Q: What are the target and the starting binder?

A: The target is a PadR family transcriptional regulator from Methanomicrobiales: MSGISNMEAALLGLLSIKPMYPYEIEKCVVEQDMRYWTEISISSIYKVLEKLEKKFLVDVNLSVTESNKVKKTYTLTEKGAQELKNHITGIMSELEISIYQIDLALANLHILTPAEVNSALNAYLASIDTRLACYGELETYLLDHGCKIGNIHLARRRQHLIKAEREWALRFIDEYNAAHDYIPENETGQGSGQRK

The starting design is an 81-residue minibinder: SKGKEKFYSLYLFFESFKKKLSKNSSDDDDDDDDLDKISEILLKLIDNFDDDNEDEVFDFFIFNFVQFFDMLLDIYEKKKK

The predicted pose of the binder on its target:
Amino acid sequence: MSGISNMEAALLGLLSIKPMYPYEIEKCVVEQDMRYWTEISISSIYKVLEKLEKKFLVDVNLSVTESNKVKKTYTLTEKGAQELKNHITGIMSELEISIYQIDLALANLHILTPAEVNSALNAYLASIDTRLACYGELETYLLDHGCKIGNIHLARRRQHLIKAEREWALRFIDEYNAAHDYIPENETGQGSGQRK
Amino acid sequence: SKGKEKFYSLYLFFESFKKKLSKNSSDDDDDDDDLDKISEILLKLIDNFDDDNEDEVFDFFIFNFVQFFDMLLDIYEKKKK
Repeated sequence: MSGISNMEAALLGLLSIKPMYPYEIEKCVVEQDMRYWTEISISSIYKVLEKLEKKFLVDVNLSVTESNKVKKTYTLTEKGAQELKNHITGIMSELEISIYQIDLALANLHILTPAEVNSALNAYLASIDTRLACYGELETYLLDHGCKIGNIHLARRRQHLIKAEREWALRFIDEYNAAHDYIPENETGQGSGQRK
Repeated sequence: SKGKEKFYSLYLFFESFKKKLSKNSSDDDDDDDDLDKISEILLKLIDNFDDDNEDEVFDFFIFNFVQFFDMLLDIYEKKKK
């Protein structure tokens, strides 16, 4: 079945666009010790390309530039295209299982007072509202620039997921407060400043 | 031609959000270095694209850009701690 990593699939995905020189691949890949791309570093790209070549998933072609230098061009093979297809189909066919830190908090609510729970969840809801606004603006930008449906849904899906989380949080805090006979300080709804 | 115009438009969009979030954040400057590094990476990516790599490379760049956008929001939320 799929015998490639997400790192390998990302590079095959780039090469499915067109044949590329190594430096073009580097330009398309963000490299830094950052959370979202720590799986792909510049030194790893060349090692991954070598592995892909040994697996016959990419070909290396030599050419002579106008300055008489030999350059390598990586191209996707038919086998590489099929492996990429299998990998993407697999990702789209299975729901990813997630572990949520909020589950630990829910299992240990007893260590917090109702005031502490409400304060934490109000901050959580504020964070959600900020993200919704930001992803909404991103979606509008992508639509305004005629981006393809896959790209638009990178922003749109994020909004759907966090809207569902918002609905859960609002329902939870209402049920929690009712179960604890707790009346939130900001019940009048204008945010802060009403009462201590 | 202006094959990079779309890429620079994305960069400016990212910068506007970075500035908006920085106004609301604290004043401790060590984490601003991380935000500036992200901005520099985006600019380097854009500056290094060939003008001939327009529409399909742009789609892949959007995927990376959304990842940068997620990271910006994560950094902003950490600074609120």

All structures and outcomes here are computed, not measured in an assay.

Q: What is the site like?

A: It is largely helical. The target offers nonpolar and aromatic side chains, including L14, Y135, L138, Y141 and L154, among charged ones such as R131, E137, K148 and R158. The binder's third helix makes much of the contact, alongside its first two.

Q: Take D70V/M71L. Binder D70 hydrogen-bonds to target Y135 and forms a salt bridge with R158, while binder M71 rests on target M34 and W37. What happens?

A: The design ranks far worse, with no reliable pose. Valine cannot make aspartate's polar bonds, a plausible cause, though M71L may contribute.

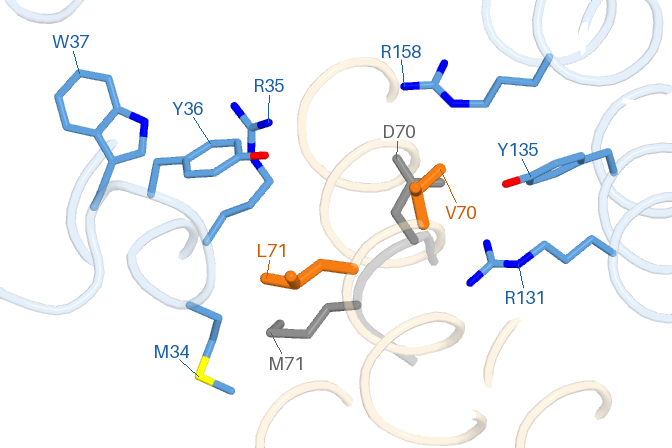
D70V/M71L near target M34, W37, Y135 and R158, with old side chains gray, new ones orange and target residues blue. These views use one predicted model apiece and draw its polar contacts as dashes; the text follows the consensus of the predictions, so the two can differ.

Q: What about D59E? The aspartate pairs with target K148 and hydrogen-bonds to N151.

A: Predicted binding is essentially unchanged, so D59 stays. Glutamate still bonds to target N151 and trades the salt bridge for a bond to K148's backbone, which may compensate.

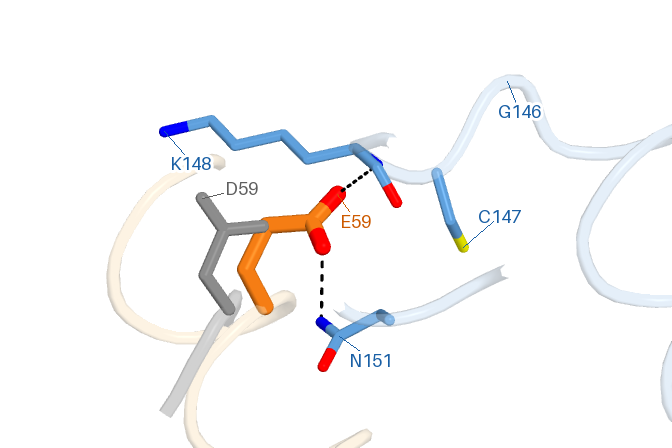
D59E beside target C147, K148 and N151.

Q: And L10F? This first-helix leucine lies against target Y141 and hydrogen-bonds to it through the backbone.

A: Predicted affinity falls, and the binder's placement becomes uncertain. The ring may be too bulky there.

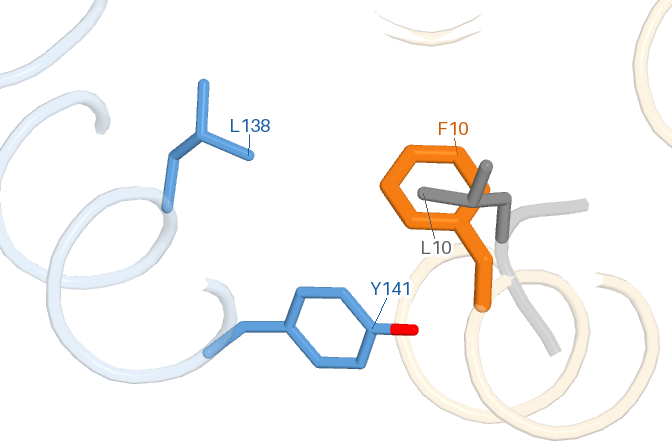
L10F with target L138 and Y141.

Q: K20R alters a first-helix lysine that forms a salt bridge with target E137. How does it fare?

A: It ranks better and becomes the best design so far. The bridge persists, and arginine's broad guanidinium group may engage the carboxylate more favorably.

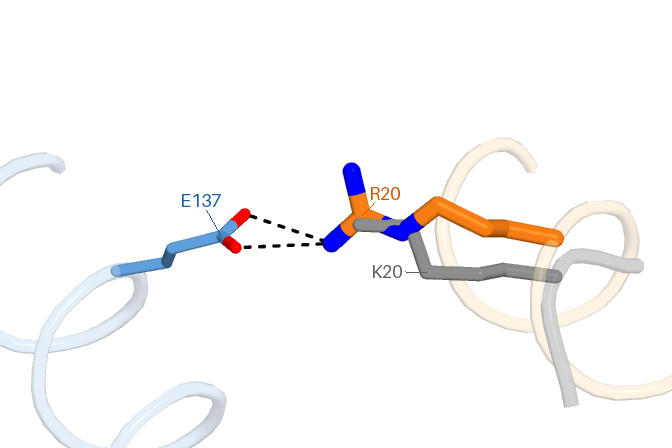
K20R opposite target E137.

Q: With R20 in place, what does V57I do? The third-helix valine only grazes target I17.

A: The modelled interaction gets weaker, so valine stays. Isoleucine does pack against target I17, leaving the drop unexplained by contacts.

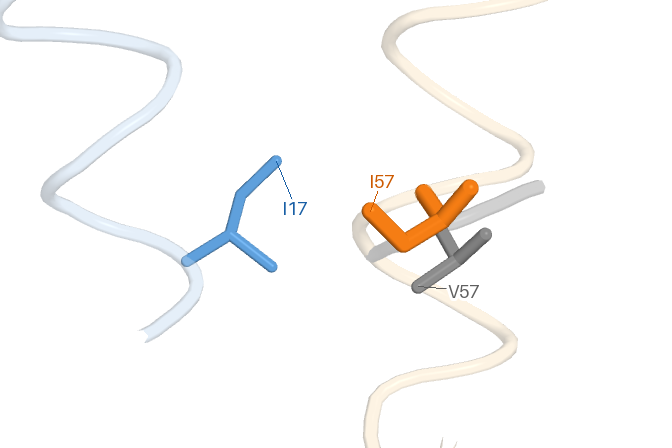
V57I next to target I17.

Q: What about F49E/K80E? Binder F49, in a loop, lies on target C28, and binder K80 skims target T130.

A: The pair is predicted to impair binding and is dropped. Neither glutamate holds a lasting contact. Losing the ring's packing may matter, but the mutations cannot be separated.

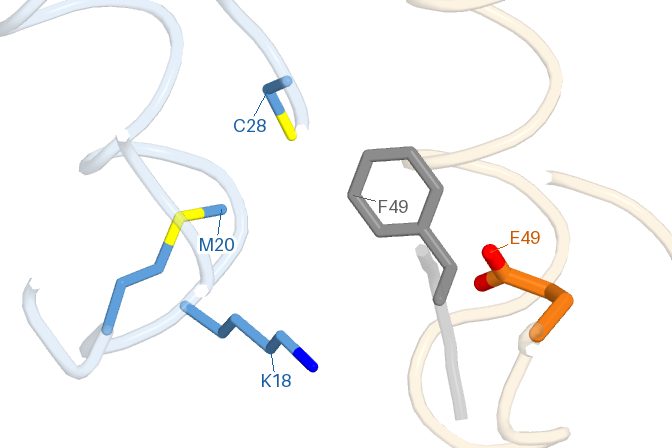
F49E near target K18, M20 and C28.

Q: And S9F/L73F? Binder S9 hydrogen-bonds to target Y141, and binder L73 nestles against target R131, C134 and Y135.

A: Predicted binding is greatly reduced, and no dependable pose emerges. Removing serine's hydroxyl or crowding leucine's space could each be responsible.

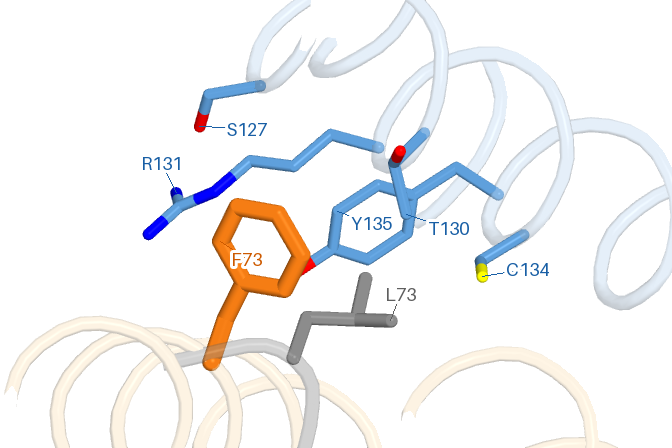
L73F among target R131, C134 and Y135.

Q: How about K44E/V66D? Binder K44 touches target E31, and binder V66 sits against target L138, L154 and R158.

A: Predicted affinity falls sharply, without a trustworthy pose. Aspartate would put charge against leucines, and glutamate would face another acid. Either could be costly.

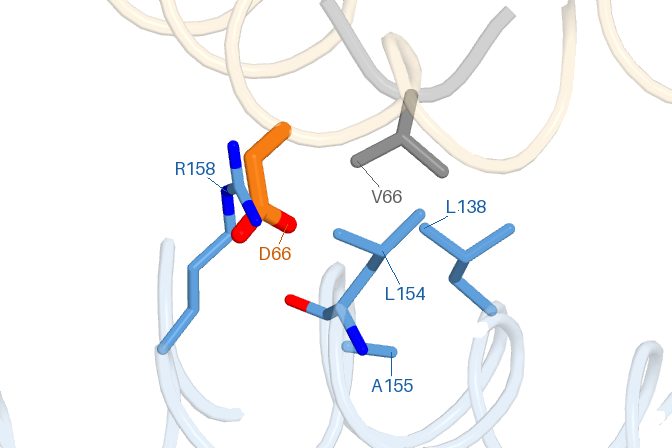
V66D overlaid on the earlier design's pose, with target L138, L154 and R158.

Q: F17M/V66M changes that same valine, plus a first-helix ring resting on target C134 and E137. What follows?

A: Predicted binding is improved, making this the best design so far. Both methionines keep their predecessors' partners. Flexible nonpolar chains may fit these surfaces more closely, though neither can be credited alone.

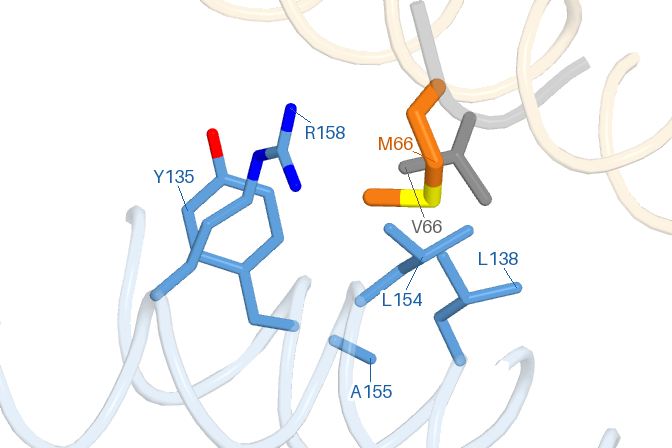
V66M with target L138, L154 and R158.

Q: Building on those methionines, what about L43K/V57I? Binder L43 has no stable target contact, while binder V57 now packs against target I17.

A: It ranks worse and is set aside. The lysine finds no partner, and the isoleucine stays on target I17. Binder E77 loses its salt bridge to target R131, although V57I's earlier result suggests isoleucine itself is unhelpful.

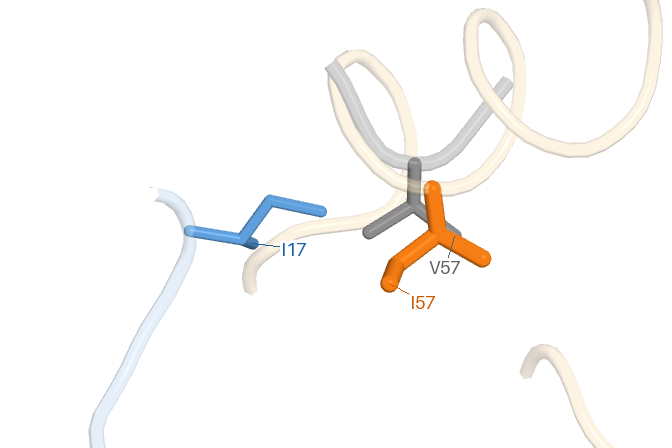
V57I alongside target I17.

Q: And F58A/F60M? In the third helix, F58 brushes target C147 and F60 lies on target L14.

A: The modelled interaction weakens, so both rings stay. Alanine loses contact, while methionine reaches target L14 and I17. The rings may provide packing that these replacements cannot match.

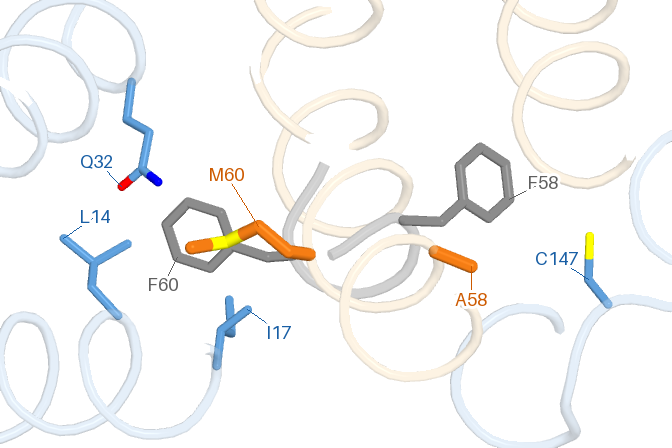
F58A/F60M near target L14, I17 and C147.

Q: What does E56D do? The glutamate makes only slight contact with target I17.

A: The ranking is about the same, and E56 remains. Aspartate packs on target I17 and pairs with K148, but binder D50 now lies near target E24, a repulsion that may offset this.

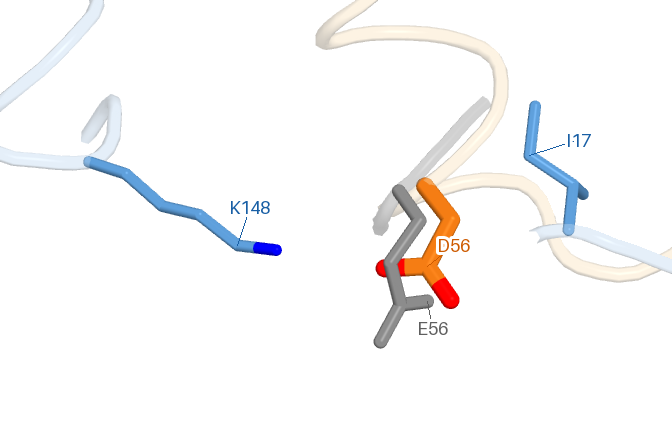
E56D with target I17 and K148.

Q: How about S9P/N48D? Binder S9 hydrogen-bonds to target Y141, and binder N48 leans on target K27.

A: Predicted affinity falls, and the pair is discarded. Proline hardly reaches target Y141, and aspartate touches K27 without a salt bridge. Lost hydrogen bonding may contribute, as may salt bridges lost by binder D50 and E77.

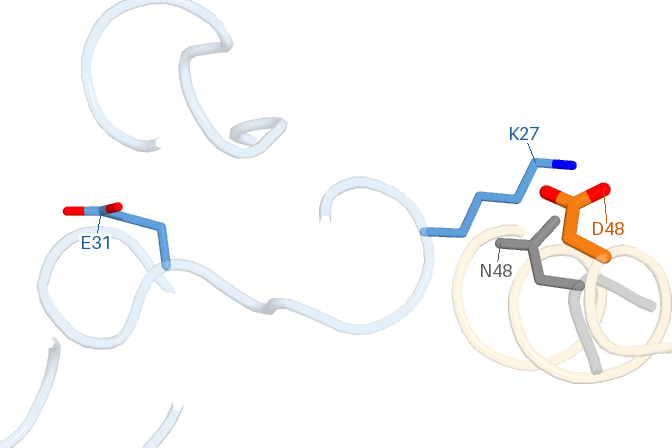
N48D near target K27 and E31.

Q: And M66R/L73I? Binder M66 meets target L138, L154 and R158, while binder L73 meets target R131, C134 and Y135.

A: This design ranks far worse. Isoleucine keeps the same partners. Arginine touches target Y135 and bonds to L154's backbone, but gives up the leucine packing and approaches the positive R158. That suggests charge is unwelcome here, though L73I may share the blame.

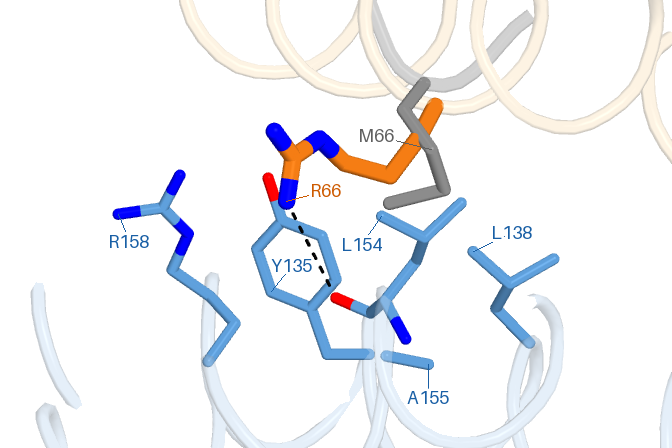
M66R among target Y135, L138, L154 and R158.

Q: What happens with E56I, replacing the glutamate at the edge of target I17?

A: Predicted binding is reduced, so E56 stays. Isoleucine gains no real packing, and binder V57 loses its contact with target I17. Since aspartate is tolerated, an acid may suit this spot near target K148.

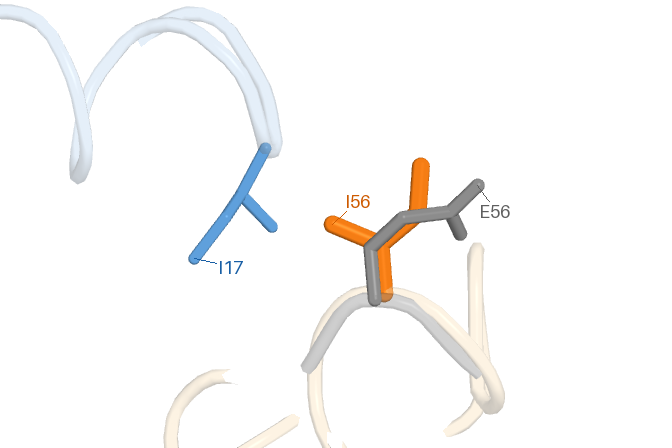
E56I beside target I17.

Q: What about F68I, at a third-helix position with no consistent target contact?

A: Predicted affinity holds level, and F68 is kept. Isoleucine also finds no lasting partner, which probably explains the indifference.

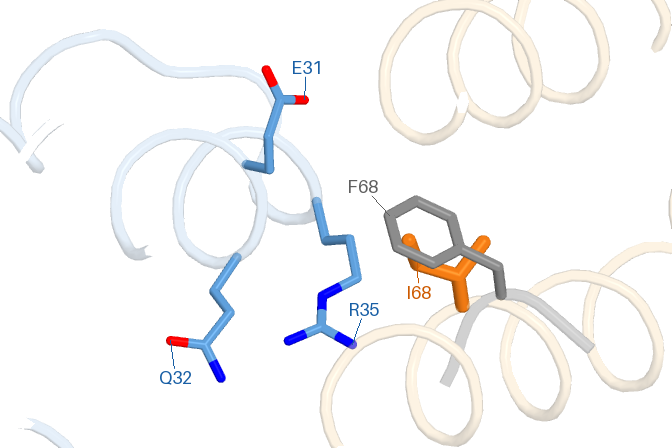
F68I near target E31, Q32 and R35.

Q: D59L replaces the aspartate that pairs with target K148 and hydrogen-bonds to N151. What is the result?

A: The modelled interaction gets much weaker, and the mutation is dropped. Leucine only grazes target N151, apparently losing both polar links with little packing in return.

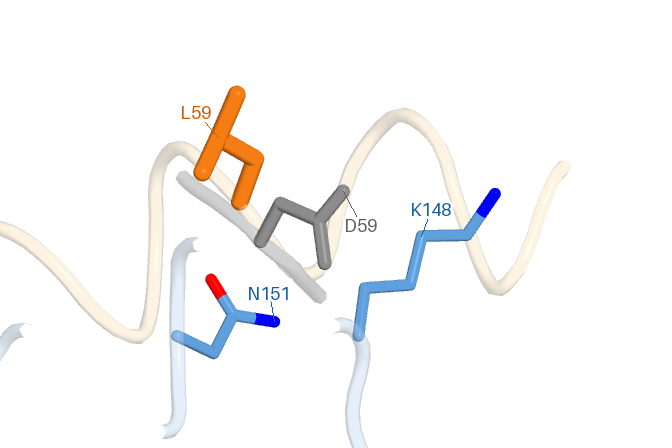
D59L with target K148 and N151.

Q: And D59Y/F63Y? That changes the same aspartate, plus a binder ring in light contact with target L154.

A: It ranks better and becomes the best design so far. Binder Y59 lies against target C147 and K148, with a backbone hydrogen bond to N151, while binder Y63 still just brushes target L154. Packing may stand in for the salt bridge, but neither tyrosine's effect is isolated.

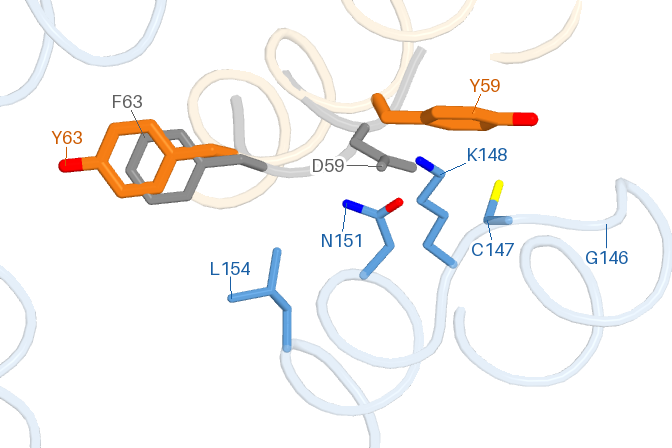
D59Y/F63Y with target C147, K148, N151 and L154.

Q: Which design is best overall?

A: The one carrying F17M/K20R/D59Y/F63Y/V66M. It ranks far better than the start and has a confidently predicted interface.

Its sequence is: SKGKEKFYSLYLFFESMKKRLSKNSSDDDDDDDDLDKISEILLKLIDNFDDDNEDEVFYFFIYNFMQFFDMLLDIYEKKKK

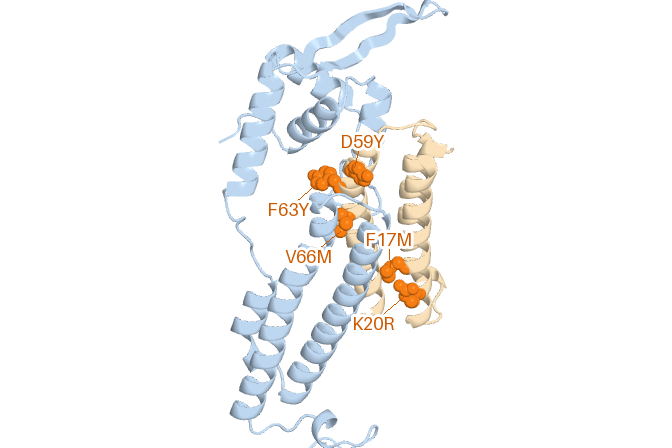
The final complex, with the target pale blue, the binder pale orange and side chains that differ from the start as orange spheres.

Q: What does this target want from a binder?

A: The predictions favor a nonpolar core. Binder F13, F65, M66 and F69 surround target L138, with binder M17 and L73 on target C134 and binder F60 on target L14. Methionine appears suitable at binder positions 17 and 66, judged as a pair.

Around that core, they favor matched polar partners: binder R20 with target E137, binder D70 with target Y135 and R158, and binder S9, next to L10, with target Y141. Binder position 59 accepts aspartate, glutamate or, alongside Y63, tyrosine, all of which keep a hydrogen bond to target N151.

On the binder, the predictions argue against phenylalanine at 10, isoleucine at 56 or 57, and leucine at 59. Paired mutations also suggest, less firmly, avoiding charge at 66 and preserving S9, D70, L73 and the rings at 49, 58 and 60.